The target is a bacterial Pleckstrin homology domain-containing protein.

Target sequence: MNGEQIEHAYRLVRDAVLFTNRRPILIDKQGLFGKKVEYLSIPYKSVVRFSVESAGHFDLEAELKLWTSGMSNPIQKTFGKAVNIYEVQGLLAEYMGR

Starting minibinder sequence: SVAIITFDPDGLKAKVKGNVLVVDIADLPKEAREILADIDDDEVEVGEVDEDDVVVVPIVYEDENDNYLVILLAEYDPDEGTVRLRISVVIFN

In silico complex, binder last:
Amino acid sequence: MNGEQIEHAYRLVRDAVLFTNRRPILIDKQGLFGKKVEYLSIPYKSVVRFSVESAGHFDLEAELKLWTSGMSNPIQKTFGKAVNIYEVQGLLAEYMGR
Amino acid sequence: SVAIITFDPDGLKAKVKGNVLVVDIADLPKEAREILADIDDDEVEVGEVDEDDVVVVPIVYEDENDNYLVILLAEYDPDEGTVRLRISVVIFN
């Protein structure tokens, strides 16, 4: 089997971030009707850099920024305190280095 | 905590229907059929058709009654008209 699979998942306030063995999938729930949701799929090789920093009130949130090839503005996702953002940082670094 | 449950049925017949590639829900494993039962259709989308090409992309569904996602990751065989479909259920606790 040479297929893609979901390896990690994180719930955000309105969104989700999934990590496959091939790409992060960034899910954006903007009040869509029905069961199909919008998502952004970014191959790891298209991520040129990322950053993580504490955000929100008294470090209760953390912000991930992803810069992709050809785009000047980063994709930005805010994680609540239930998520270990340093784990997310480690996963990104690992997947990008494969 | 997060639970990820994956189903990997072997080769499913696929049909092009308009601009999407679909499979019959009846052909899915029982567990996947139960998870997808809220789809008001007897077919589930597994890819998209862009002009003359079939482009297989991830398809994401949210169950309207629970806080989980169903992600469909497909590999399409145009010669046999089948898909290898990996169905992942991501449950957020």

Every structure and binding outcome described here comes from prediction, and none was measured.

## Step 1: E62Y + S88L

In the starting design, the first baseline, binder E62 forms a salt bridge with target K29 and a backbone hydrogen bond with target K35. Binder S88 rests against target I6.

Predicted binding is much weaker after E62Y + S88L. The complex cannot be modelled with confidence, so no new contacts are available to show which mutation is responsible.

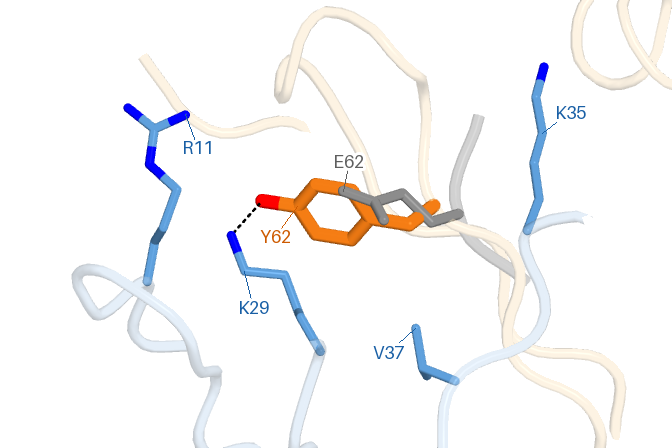
E62Y near target R11, K29, K35 and V37, with the old side chain gray, the new one orange and target residues blue. In every panel, a dashed line is a polar contact in that particular model; a bond that most other predictions lack is treated as absent in the text.

## Step 2: V2Y + D38E + L73V

Binder V2 touches target A9, D38 makes a salt bridge and a hydrogen bond with target K35, and L73 lies against target E4, Q5 and I6.

The combination is predicted to weaken binding. Y2 adds contact with target H8, but E38 leaves K35 and only grazes target F33, while the shorter V73 has no steady partner. These losses probably outweigh the tyrosine's gain.

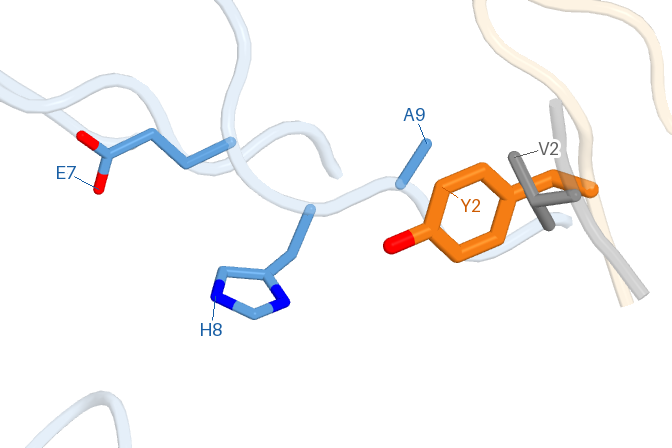
V2Y beside target E7, H8 and A9.

## Step 3: V60I + E80A

Binder V60 pairs its backbone with target V37 and packs against target V37 and Y39. E80, in a binder loop, has no steady contact with the target.

The pair is predicted to be beneficial and becomes the baseline. I60 keeps the valine's contacts and also reaches target I27, while A80 stays out of the interface. The extra methyl group probably fills this hydrophobic patch better, although its effect is not isolated.

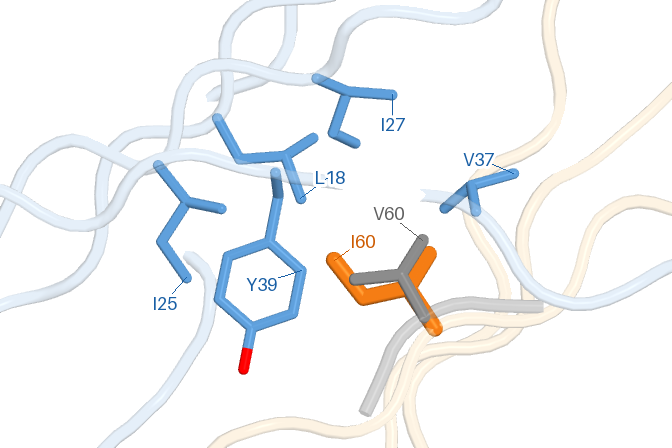
V60I among target L18, I25, I27, V37 and Y39.

## Step 4: P58S + F92K

Binder P58 sits against target R23 and Y39, with a backbone hydrogen bond to the latter. Binder F92 leans on target R11.

This variant is predicted to bind far worse, and no reliable pose emerges. Serine gives up the proline ring's rigidity and packing surface, and lysine could bring a positive charge close to R11. Either may contribute.

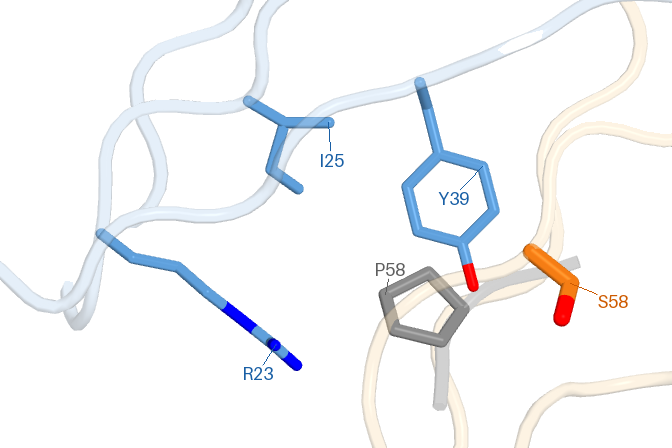
P58S near target R23, I25 and Y39.

## Step 5: I60E + S88F

Binder I60 covers target I27, V37 and Y39, and binder S88 touches target I6.

Predicted binding is weaker, and the pose shifts. F88 contacts target Q5 and I6. E60 forms a salt bridge with target K29 but abandons the hydrophobic patch and the backbone pairing with V37. An exposed ion pair is probably poor compensation for both.

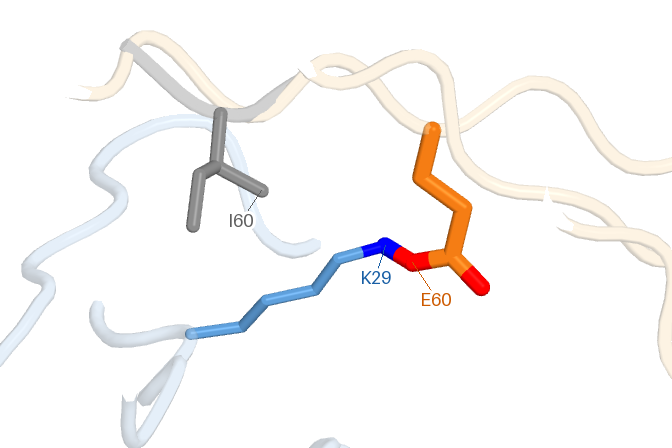
I60E and target K29, with the old binder laid onto the new pose.

## Step 6: I39W + I60L

Binder I39 only brushes target K35, whereas I60 both packs against target V37 and pairs with its backbone.

These mutations are predicted to be deleterious. W39 finds no steady partner. L60 still touches target I27 and Y39 and makes a backbone hydrogen bond to Y39, but loses V37. Hydrophobicity alone may be insufficient here: valine and isoleucine branch at the beta carbon, which suits a strand, and leucine does not.

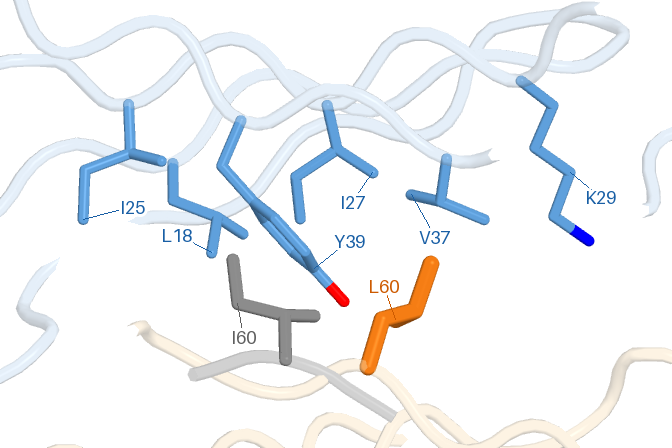
I60L among target L18, I25, I27, K29, V37 and Y39.

## Step 7: E62A + S88N

Binder E62 still holds target K29 through its side chain and target K35 through its backbone. Binder S88 simply packs against target I6.

The two mutations are predicted to strengthen binding, and both enter the baseline. A62 gives up the salt bridge but keeps the backbone bond. N88 retains the packing and adds a hydrogen bond to the I6 backbone. Elsewhere, binder T6 bonds to target Q5, and binder Y68 meets target A16 and I27.

The asparagine amide plausibly satisfies an exposed backbone group, which the leucine and phenylalanine side chains tried earlier cannot do. The salt bridge at binder position 62 appears dispensable.

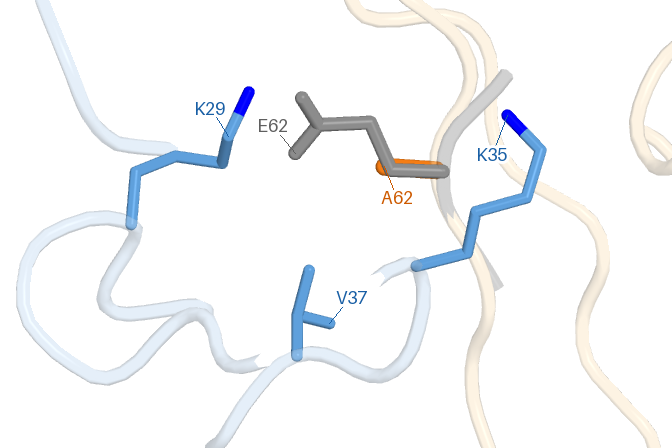
E62A near target K29, K35 and V37.

## Step 8: I5L + N65D + I87E

Binder I5 and I87 are strand residues without steady target contacts, and binder N65 lightly touches target R11.

A large loss of binding is predicted. L5 and D65 have no steady partners, and E87 barely reaches target Q5. The pose moves, breaking the bonds from binder T6, E45 and P58 to target Q5, K36 and Y39, respectively. If I87 supports the binder's core, a charge there could disturb the sheet.

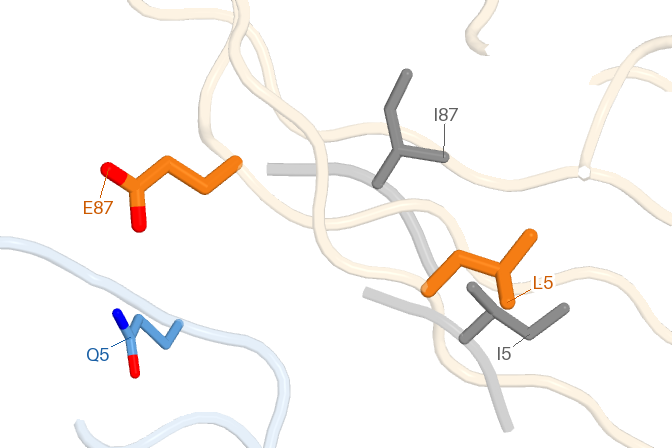
I87E and I5L with target Q5, the old binder laid onto the new pose.

## Step 9: V20R + I39L

Binder V20 has no steady target contact, and binder I39 now packs against target K35.

The resulting design is predicted to bind worse. R20 makes no steady contact and L39 keeps K35, so the mutated sites do not explain the result. Binder Y68 loses target A16 and I27, and binder V70 loses target I6, suggesting an indirect effect on packing.

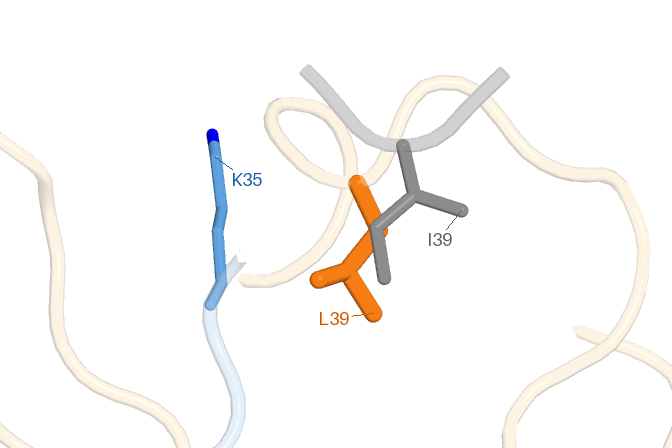
I39L beside target K35.

## Step 10: D63L + N65E

Binder D63 and N65 make only glancing contacts, with target K35 and R11 respectively.

The changes are predicted to be strongly deleterious. Neither new side chain engages the target, and the binder shifts, losing its T6 bond to target Q5 and its E45 salt bridge to target K36. The original residues may help shape the turn between two binding strands, since aspartate and asparagine often stabilize turns.

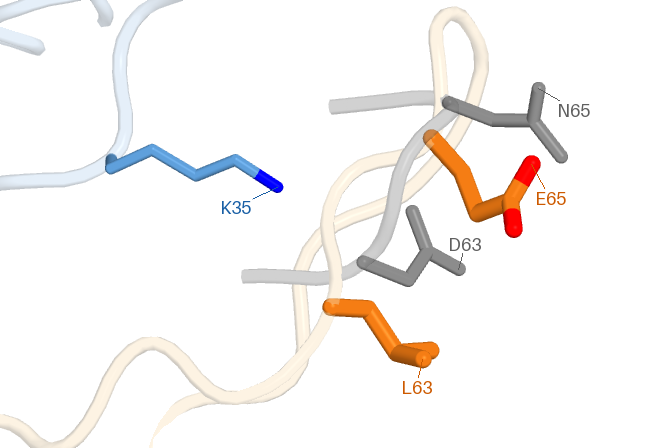
D63L and N65E, shown with target K35.

## Step 11: I39L + I59P + L73E

Binder I39 packs against target K35, I59 against target K36, and L73, in this baseline, against target M1.

Predicted binding is stronger, and all three mutations are carried forward. L39 and P59 keep the same partners. E73 forms a hydrogen bond to the backbone of target E4, despite lying near that residue's negative charge. This bond may help, as may a loop stiffened by proline. I39L also appeared in the unfavorable step 9, so it cannot be credited on its own.

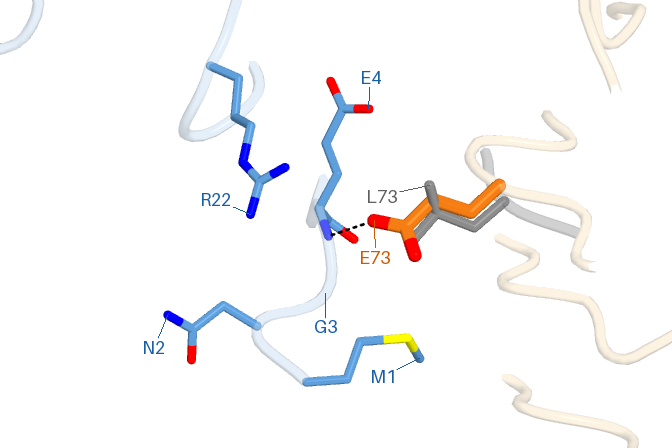
L73E near target M1, N2, G3, E4 and R22.

## Step 12: L39I + A62P + L72E

Binder L39 touches target K35, A62 bonds to that residue's backbone, and L72 packs against target E4 and I6.

The trio is predicted to weaken binding greatly. I39 preserves its contact. P62 touches target V37 but loses the bond to K35, as might be expected of a residue with no backbone NH. E72 places a charge against hydrophobic I6 and near acidic E4, and binder N88 loses its bonds to target Q5 and I6. Broken strand pairing and a misplaced charge are both plausible causes.

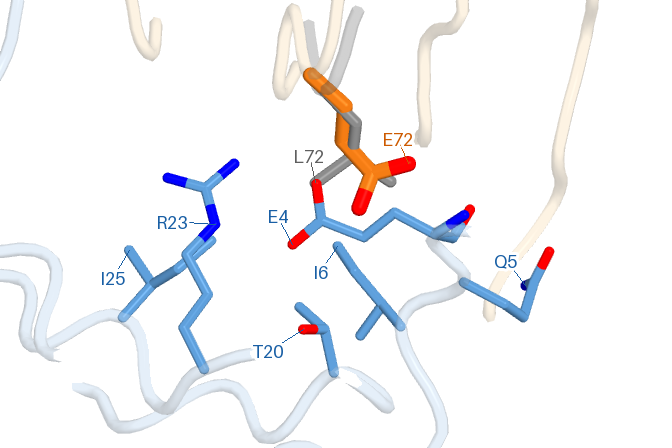
L72E among target E4, Q5, I6, T20, R23 and I25.

## Step 13: I4T + F92E

Binder I4 packs against target I6, and binder F92 spreads across target A9, Y10 and R11.

This pair is predicted to be deleterious. T4 hardly touches I6, and E92 trades the ring's broad contact for a salt bridge with R11. As in step 5, a new ion pair seems not to repay lost nonpolar packing.

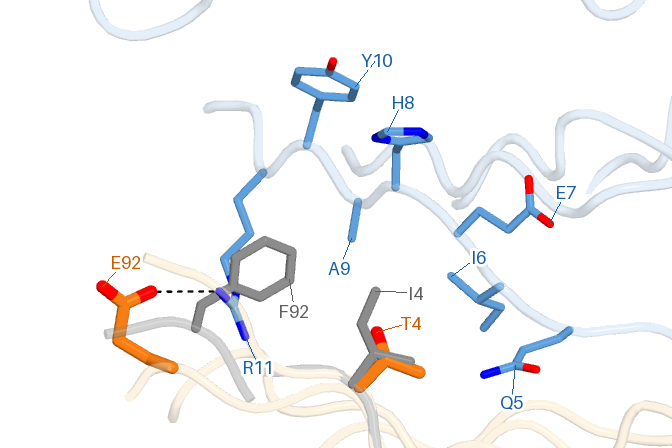
F92E and I4T along target Q5, I6, E7, H8, A9, Y10 and R11.

## Step 14: E45Q + D66A + N88H

Binder E45 and D66 form salt bridges with target K36 and K29, respectively, and D66 also touches target R11. Binder N88 hydrogen-bonds to target Q5 and the backbone of target I6.

Predicted binding is far weaker, with no trustworthy model of the complex. Two acids that face lysines are removed, and histidine may not reproduce the asparagine's bonding geometry. Their separate costs are unknown.

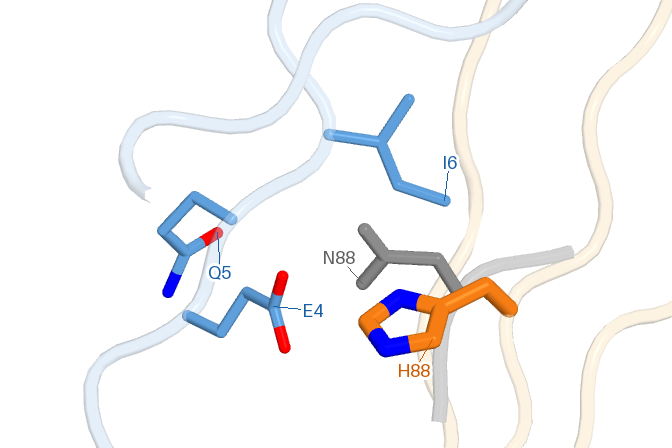
N88H near target E4, Q5 and I6.

## Step 15: D63W + R86L

Binder D63 has no steady contact in this baseline, while binder R86 donates a hydrogen bond to the backbone of target E4.

The variant is predicted to bind much worse, and its placement is too uncertain to interpret. Leucine cannot supply the arginine's side-chain bond. This is also another poor result with a hydrophobic replacement for D63, consistent with a structural role for the aspartate.

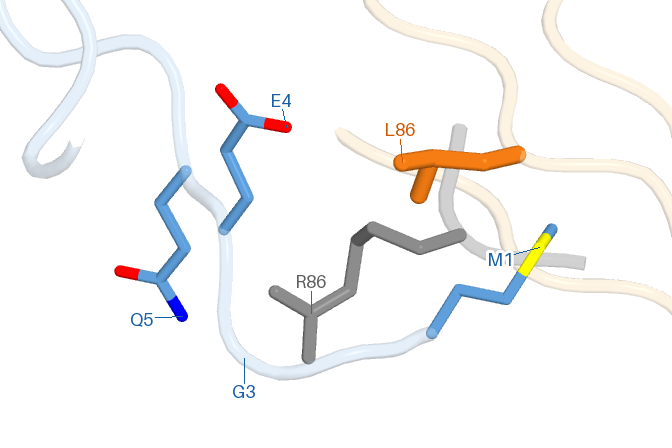
R86L near target M1, G3, E4 and Q5.

## Step 16: D66R + V70Q

Binder D66 lies against target R11 and pairs with the charge of target K29. Binder V70 packs against target I6.

The mutations are predicted to weaken binding sharply. R66 makes new hydrogen bonds to the backbone of target L12, V13 and D15, but loses the salt bridge and sits among target R11, R14 and K29, all positive. Q70 still touches I6, now with a polar side chain. Repulsion and poorer hydrophobic packing probably outweigh the added bonds.

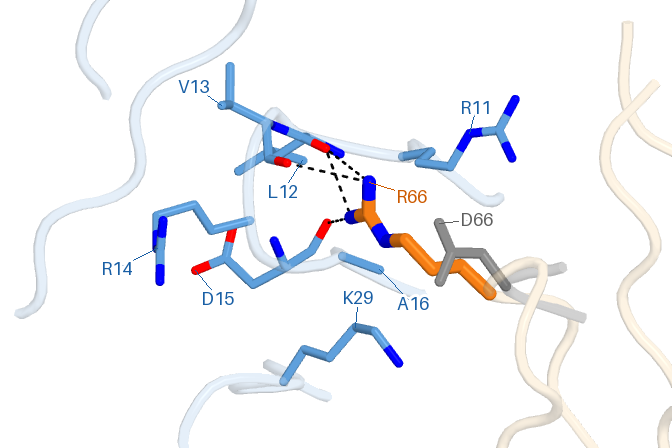
D66R among target R11, L12, V13, R14, D15, A16 and K29.

## Step 17: I60Y + Y61W + D63E

Binder I60 occupies the patch formed by target I27, V37 and Y39, and binder Y61 lies along target K35 and K36. Binder D63 has no steady partner.

Predicted binding is much weaker, and no dependable pose is found. Two larger neighboring side chains may crowd the paired strands, although D63E could also contribute.

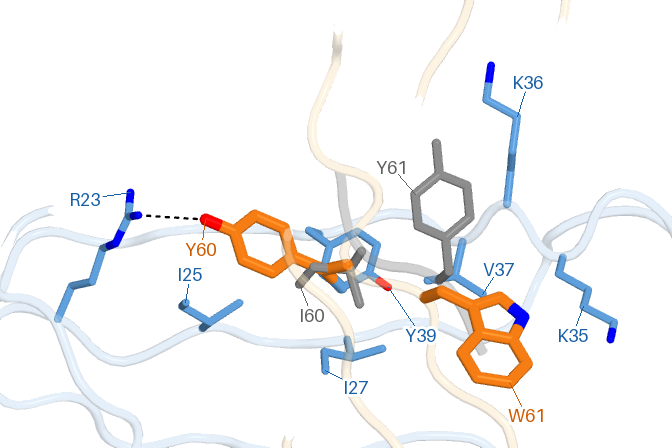
I60Y and Y61W near target R23, I25, I27, K35, K36, V37 and Y39.

## The final design

The best design is the baseline from step 11, carrying I39L + I59P + V60I + E62A + L73E + E80A + S88N. It is predicted to bind far better than the starting design, with a confidently modelled interface.

Final sequence: SVAIITFDPDGLKAKVKGNVLVVDIADLPKEAREILADLDDDEVEVGEVDEDDVVVVPPIYADENDNYLVILEAEYDPDAGTVRLRINVVIFN

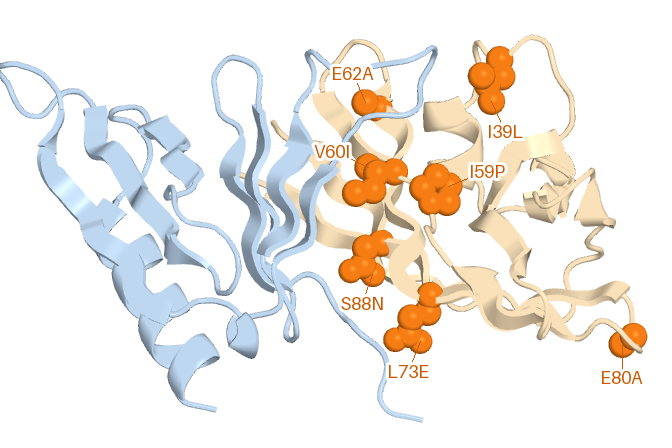
The final complex, with the target pale blue, the binder pale orange and side chains that differ from the start as orange spheres.

## What this target wants

Because the mutations came in groups, preferences at single positions remain inferences. The predictions favor a binder whose residues 58 to 62 make backbone hydrogen bonds with target Y39, V37 and K35. Isoleucine suits binder position 60, covering target I27, V37 and Y39, and alanine suffices at 62.

Around target I6, they favor nonpolar binder side chains at 4, 70 and 72, with hydrogen bonders nearby: T6 for target Q5, N88 for Q5 and the I6 backbone, and E73 and R86 for the E4 backbone. Binder Y61, Y68 and F92 supply aromatic packing, while binder E45 and D66 complement target K36 and K29.

The predictions disfavor proline at binder position 62, leucine, tyrosine or glutamate at 60, positive charge near target R11, and salt bridges gained at the cost of hydrophobic packing. They also suggest keeping binder D63, N65 and I87, which scarcely contact the target but may hold the binding strands in place.